Mutating a minibinder against an Arenibacter BLUF domain-containing protein

The starting design was a minibinder of 78 residues, and its target was a BLUF domain-containing protein from Arenibacter, possibly a single domain of it.

Target sequence: MYQLSYQSTATHGISPDDIQTILQTARARNKEIGITGCLVFHNSCFIQIVEGKKKQVKSLFQDIKRDSRHNNIRLLWEGKFEERSFNDWCMGYFDSTNEGRDGENIKAFEQNLMLLSELSDTTSATLRIFWVGVGKLLKEKGC

Starting design: MKINVKIKKTKKGRPVLLIEVSDDEGNALPFAFKSEKMVLEKKDWMIKQLKKLKDYKEKKVDKAIKKGLKLLRKALKQ

In silico complex, binder last:
């Protein structure tokens, strides 16, 4: 099993419809090629972890790097891992965009991700680095 | 809709309620709570997220929340 995590900046003017299109395509492809993972979108930043067969994960990352809907792509970590961290998750997704006008919903969103990051398992460096990155994204005002 | 309810501990040893919800389309949403107060405060937000799933089942979610509160109360008594 192989895992990869990266961070990127959303292209200016990305819309909620653009994000839903990304998710639809990702979920369909991930189910077909056996990729699981989690995507967080907050403050115009993407942070993602993907896992699956090494060939499929590395091929997917090349497609991600070519995607014009974001830039400043930074690999956080990658490596082998024995078992999936995101069973049955073709792509879990957390997004503050739908919560941005409601202070209570933003607070709930942030509390949820922060607490999930505190539960991170130490079985893989990639998973830990992903959740640390999420925690930093929630506390800081940018990528 | 599949719901898994369990208690996990943070690195500092604090008990946290984890409710993991998934569907057949590959959507998966984990929710974490460290207190009964947090469950009550986040419940509506959690339900709003879960209603986005095609197979949302209100009674199943209500049952999971009740089970989760019971487990969390036990874990916090220690």

All structures here were predicted, and every binding outcome was computed from their interfaces rather than measured.

The binder's third strand lay against the target, setting A28, P30 and A32 among the target's hydrophobic W89, F94, L115 and L116, and hydrogen bonding through its backbone to target N112. Binder K8, V16 and K34 between them covered target L115 and L119. From the binder's first helix, K42 and W45 met the target helix around A108 and N112, while Q49 hydrogen bonded to target E99. Each round mutated the parent, meaning the best design up to that point.

Round 1. A32K and Q49F changed an alanine lying against target L115 and L116 and the glutamine bonded to target E99. The pair was worth a look, because it severely impaired predicted binding. No reliable bound arrangement emerged, and the parent was kept. A charge among leucines and a lost hydrogen bond were both plausible costs, but they could not be separated.

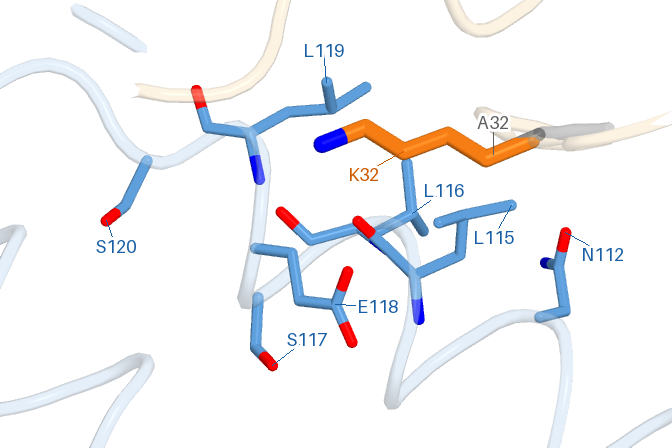
A32K, with the variant laid onto the parent's pose, shows the old side chain in gray, the new one in orange and target residues including N112, L115 and L116 in blue. Each close-up shows one of several predicted models, with close polar atoms joined by dashes; the text goes by what most predictions agree on, which may be fewer bonds.

Round 2. K11R and D24E altered loop residues: K11 grazed target E118 and S120, and D24 had a backbone hydrogen bond to target K31. Compared with the parent, the pair was predicted to preserve affinity, and it was not adopted. R11 remained at the fringe, and E24 held no steady contact, suggesting that the lost bond had contributed little.

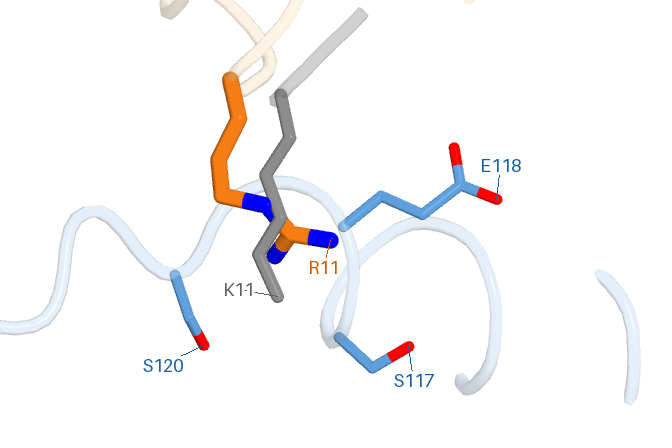
K11R is shown with target S117, E118 and S120.

Round 3. A32Y placed an aromatic ring where a methyl group had met target L115 and L116. In silico, it lowered affinity, so the parent stayed. Y32 kept the alanine's contacts and reached target L119, but binder V16, P30 and K42 lost their packing against target L115, L116 and N112, respectively. The ring probably propped its neighbours away from the surface.

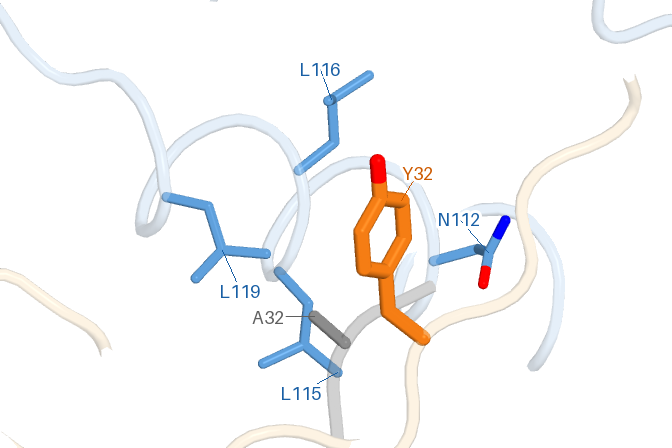
A32Y is shown with target N112, L115, L116 and L119.

Round 4. P30F and W45R replaced a proline resting on target W89, F94 and L116 and a tryptophan spanning target N105, A108, F109 and N112. The pair merited attention because it greatly weakened modelled binding, and it was discarded. The variant found no dependable placement. Crowding at position 30, the exchange of a broad ring for a charge at 45, or both could have been responsible.

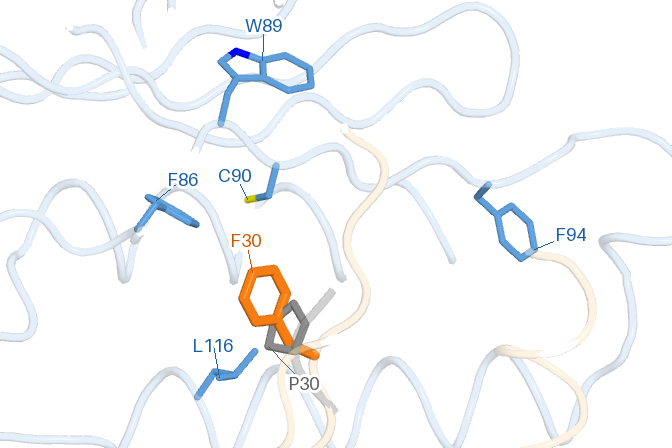
P30F is shown with target residues including W89, F94 and L116.

Round 5. P30A and E41S changed that same proline and a helix glutamate with no lasting target contact. Relative to the parent, they were predicted to enhance affinity, and both were carried forward. A30 gave up target F94 but kept W89, L116 and the bond to N112, while binder A28 gained a backbone pairing with target Y93. Alanine may have let the strand settle better than a rigid proline could, although a contribution from E41S was not excluded.

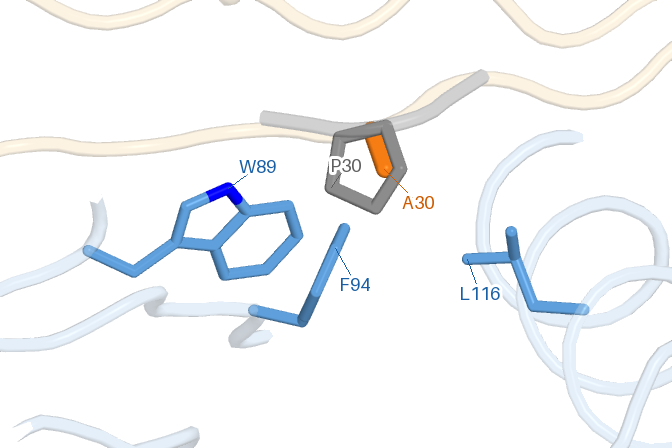
P30A is shown with target W89, F94 and L116.

Round 6. A32Y was tried in the new parent, where the alanine still touched target L115 and L116. In silico, affinity fell sharply, and the mutation was dropped. Y32 again reached target L119, and binder M38 met target Q111. However, binder K2 lost a salt bridge to target D88, binder G26 its backbone pairing with target M91, and binder A30 its contact with target L116. Local bulk apparently disturbed distant parts of the interface.

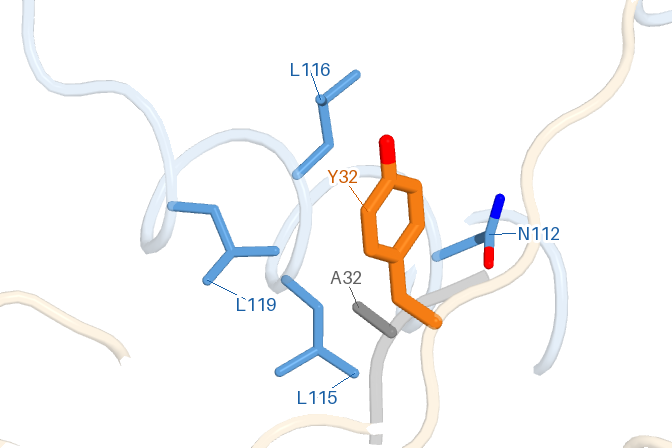
A32Y appears beside target N112, L115, L116 and L119.

Round 7. E25D shortened an acidic loop residue that only brushed target R27. It was of interest because it did not move predicted binding, and the parent stood. D25 brushed the same arginine. With the charge conserved and the contact so slight, there was probably little to gain or lose.

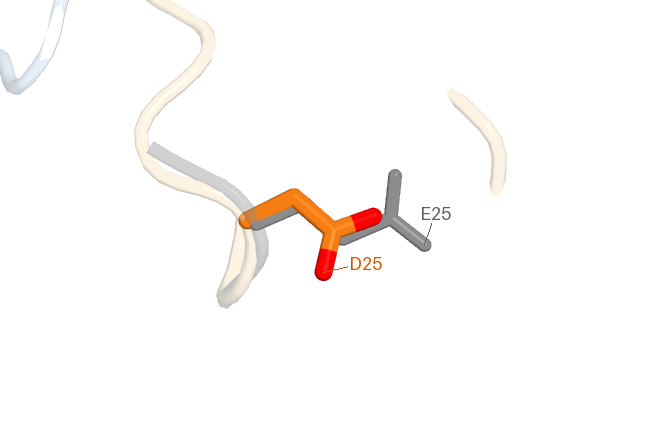
E25D is shown with no target residue near enough to draw.

Round 8. F31V and A32K changed a phenylalanine that scarcely reached target N112 and the alanine on target L115 and L116. Compared with the parent, they were predicted to reduce affinity greatly, and neither was kept. No convincing complex formed in the model. Lysine at 32 was the common suspect with round 1, but neither round tested it alone.

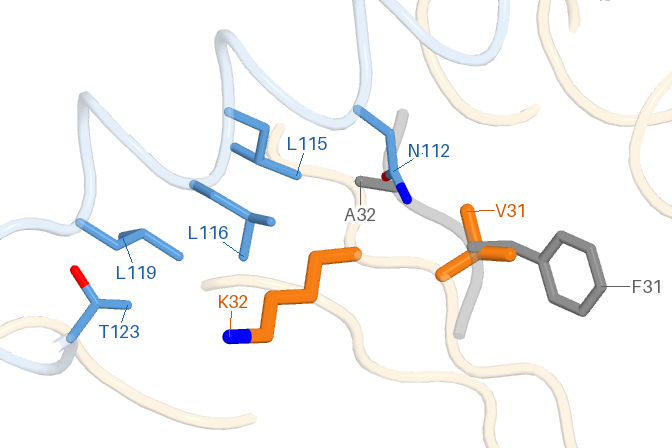
F31V and A32K are shown with target residues including N112, L115 and L116.

Round 9. A32Q put a neutral amide in place of the methyl group facing target L115 and L116. In silico, it lowered affinity steeply and was rejected. Its position on the target was too uncertain to assign contacts. Since neither a charge nor a ring was needed to do harm here, the likeliest reading was a tight, nonpolar space suited to a small side chain.

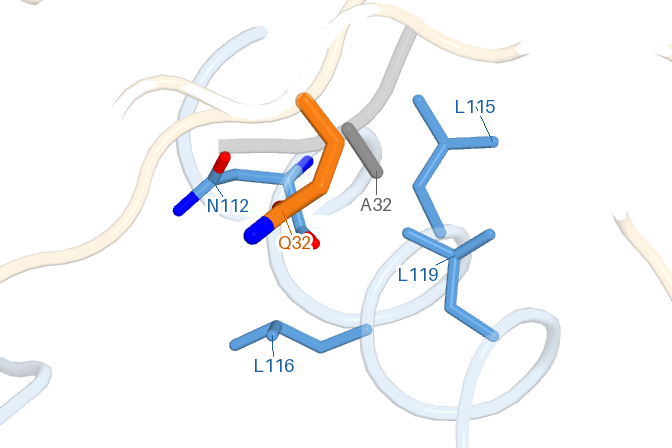
A32Q is shown with target N112, L115, L116 and L119.

Round 10. D24S and K42R replaced an aspartate that by now only skimmed target K31 and a lysine that lay against target A108 and N112, hydrogen bonding to the latter. The pair deserved a look because it improved predicted binding, and the variant became the parent. S24 stayed marginal. R42 kept target A108 and bonded to target Q111 instead, while binder K11 settled against target S120. Arginine's longer reach may have suited this helix face, though neither mutation was isolated.

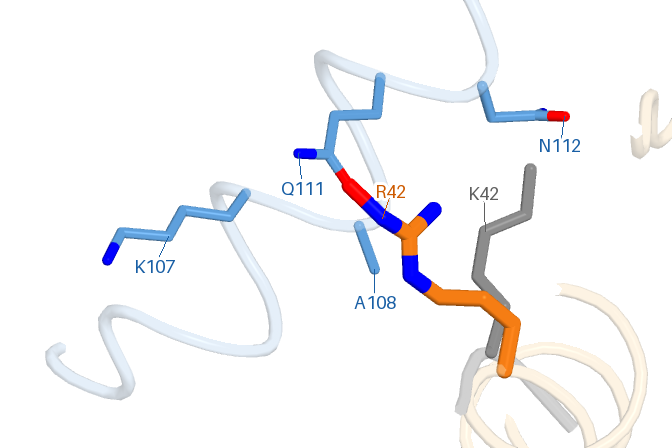
K42R is shown with target K107, A108, Q111 and N112.

Round 11. K34P altered a loop lysine leaning on target L115. Set against the parent, it was predicted to preserve affinity, and it was not taken up. P34 leaned on the same leucine, which suggested that the contact relied on side-chain carbons and had little need of the charge.

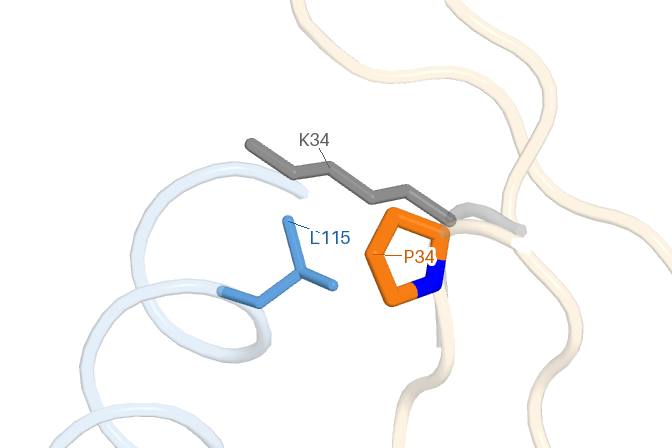
K34P is shown with target L115.

Round 12. R42H and I47K changed the arginine at target A108 and Q111 and a helix isoleucine without a steady target partner. In silico, affinity was essentially unaltered, and the parent remained. H42 touched both target residues and kept the hydrogen bond to Q111. Binder M38 gained contact with target Q111, while binder K8 lost target L119. Histidine seemed able to fill arginine's polar role.

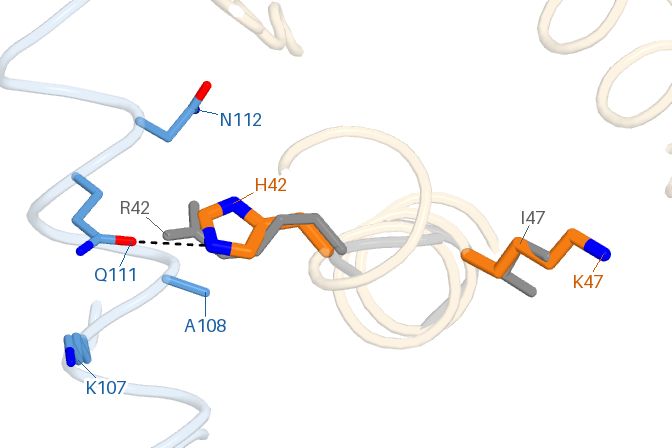
R42H and I47K are shown with target K107, A108, Q111 and N112.

Round 13. V16Y and A32N enlarged a valine on target L115 and L119 and the alanine on target L115 and L116. The pair was notable because it badly impaired computed binding, and it was set aside. No trustworthy placement resulted. Both new side chains were larger and more polar, and either might have fitted poorly against the leucines.

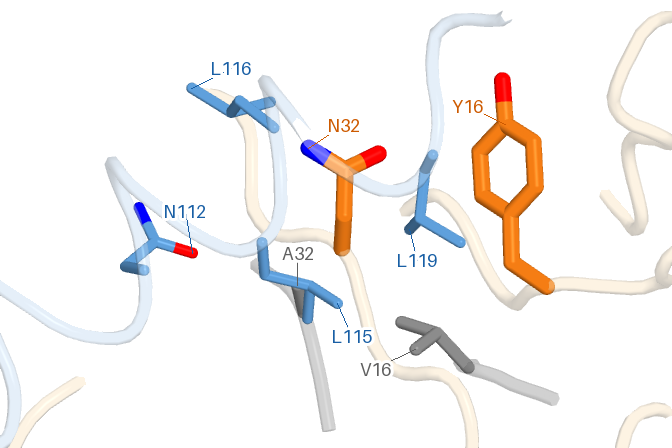
V16Y and A32N are shown with target N112, L115, L116 and L119.

Round 14. A30T and K52P replaced the alanine on target W89 and L116 and a helix lysine touching target N98. Compared with the parent, they were predicted to reduce affinity by a wide margin, and both were dropped. The binder shifted, with T30 losing target W89 and P52 making no steady contact. Binder L18 gained target L119, but binder K2 parted from target D88, and binder K11 from target E118 and S120. A branched threonine may have crowded the site, or proline may have distorted the helix.

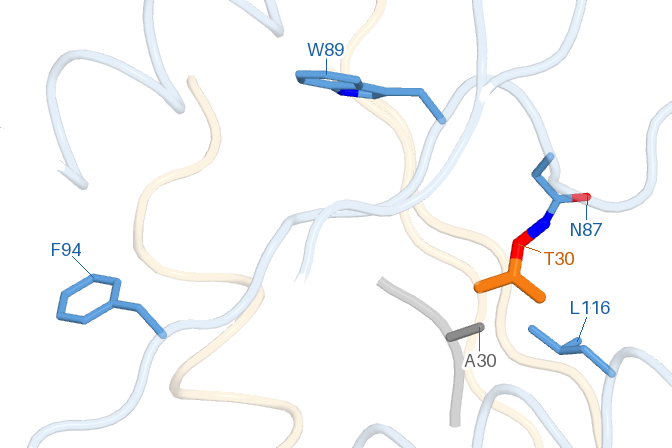
A30T is shown with target N87, W89, F94 and L116.

Round 15. A28G removed the methyl group from a residue that touched target W89 and paired with the backbone of target Y93. In silico, it raised affinity, and the variant became the parent. G28 paired with the backbones of both target M91 and Y93. Binder V21 gained a backbone hydrogen bond to target W89, although binder E20 no longer packed there. Losing the methyl probably let the strands draw closer, trading some packing for hydrogen bonding.

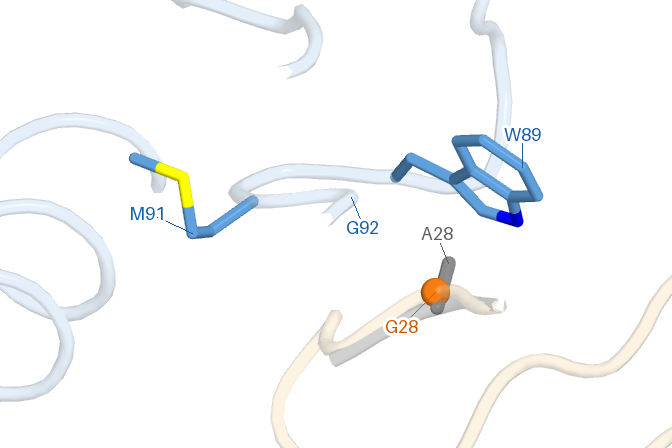
A28G is shown with target W89, M91 and G92.

Round 16. G28Q and A32P changed the glycine paired with target M91 and Y93 and the alanine whose backbone bonded to target N112. The pair was instructive because it strongly impaired predicted binding, and it was not kept. Q28 hydrogen bonded to target D88 and W89 but lost the strand pairing. P32, lacking an amide hydrogen, kept its packing but lost the bond to target N112. Binder K2, K8 and K9 also lost links to target D88, D121 and S120, respectively. The new side-chain contacts apparently could not repay these losses.

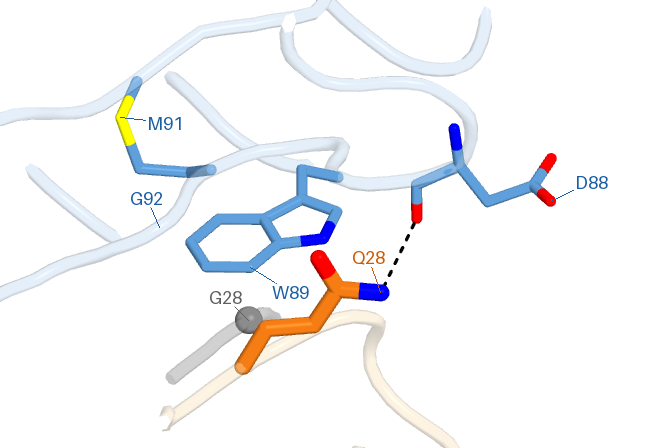
G28Q is shown with target D88, W89, M91 and G92.

Round 17. N27H and L29P altered two strand residues lying on target Y93, of which the asparagine also hydrogen bonded to target R27. Relative to the parent, they were predicted to reduce affinity sharply, and the parent was retained. H27 touched target R27, C90, M91 and Y93 without that bond, and P29 made only glancing contacts. Binder K2 and K9 lost their bonds to target D88 and S120. Proline plausibly disrupted the strand, though histidine may have shared the cost.

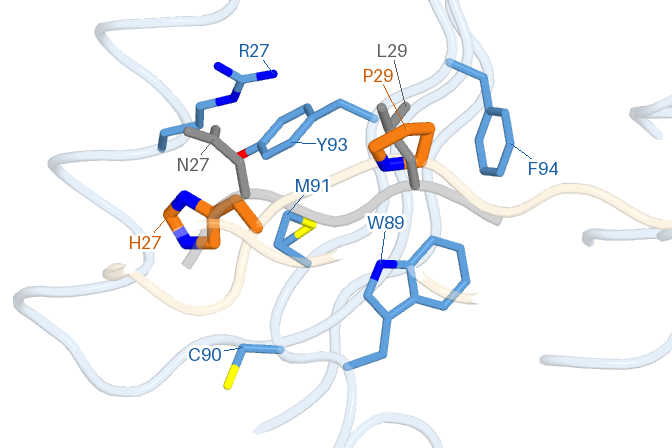
N27H and L29P are shown with target residues including R27, C90, M91 and Y93.

Round 18. K9A trimmed a first-strand lysine whose backbone hydrogen bonded to target S120. In silico, it left affinity about the same, and it was not carried forward. A9 made the same bonds, consistent with a contact that belonged to the main chain.

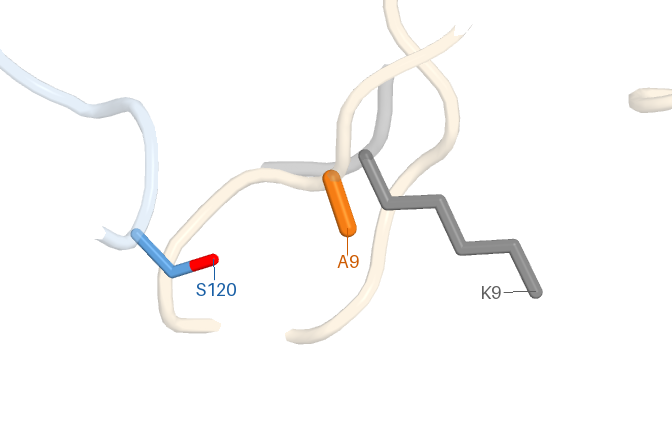
K9A is shown with target S120.

The best design overall was the one made in round 15, carrying D24S, A28G, P30A, E41S and K42R. It was predicted to bind far better than the starting design, and its interface was modelled with confidence.

Final design: MKINVKIKKTKKGRPVLLIEVSDSEGNGLAFAFKSEKMVLSRKDWMIKQLKKLKDYKEKKVDKAIKKGLKLLRKALKQ

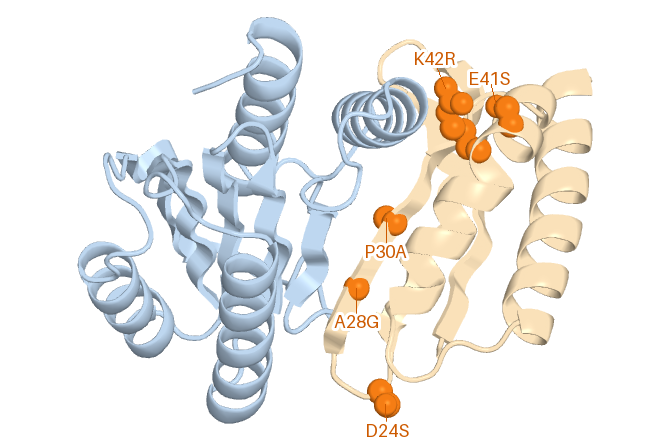
The whole final complex is shown with the target in pale blue, the binder in pale orange and the side chains that differ from the start as orange spheres.

For this target, the predictions favored a binder strand lying close enough to pair backbones, with G26 and G28 bonding along target C90, M91 and Y93. Small side chains appeared to permit that approach: glycine at 28, the only gain traced to a single mutation, and alanine at 30 and 32, against target W89, L115 and L116, with their backbones bonded to target N112.

Around that strand, the favored design placed an aliphatic V16 on target L115 and L119, an aromatic W45 along the target helix and a polar N27 at target R27, although none was varied alone. Binder position 42 accommodated arginine or histidine as a hydrogen-bonding partner for target Q111, and binder K2 and K8 formed salt bridges with target D88 and D121. Binder positions 9, 11, 24, 25, 34 and 47 tolerated the changes tried. The predictions argued most clearly against larger side chains at binder position 32. Less certainly, since the mutations came in pairs, they also disfavored added bulk at 16, 28 and 30, and new prolines in the binder's third strand or first helix.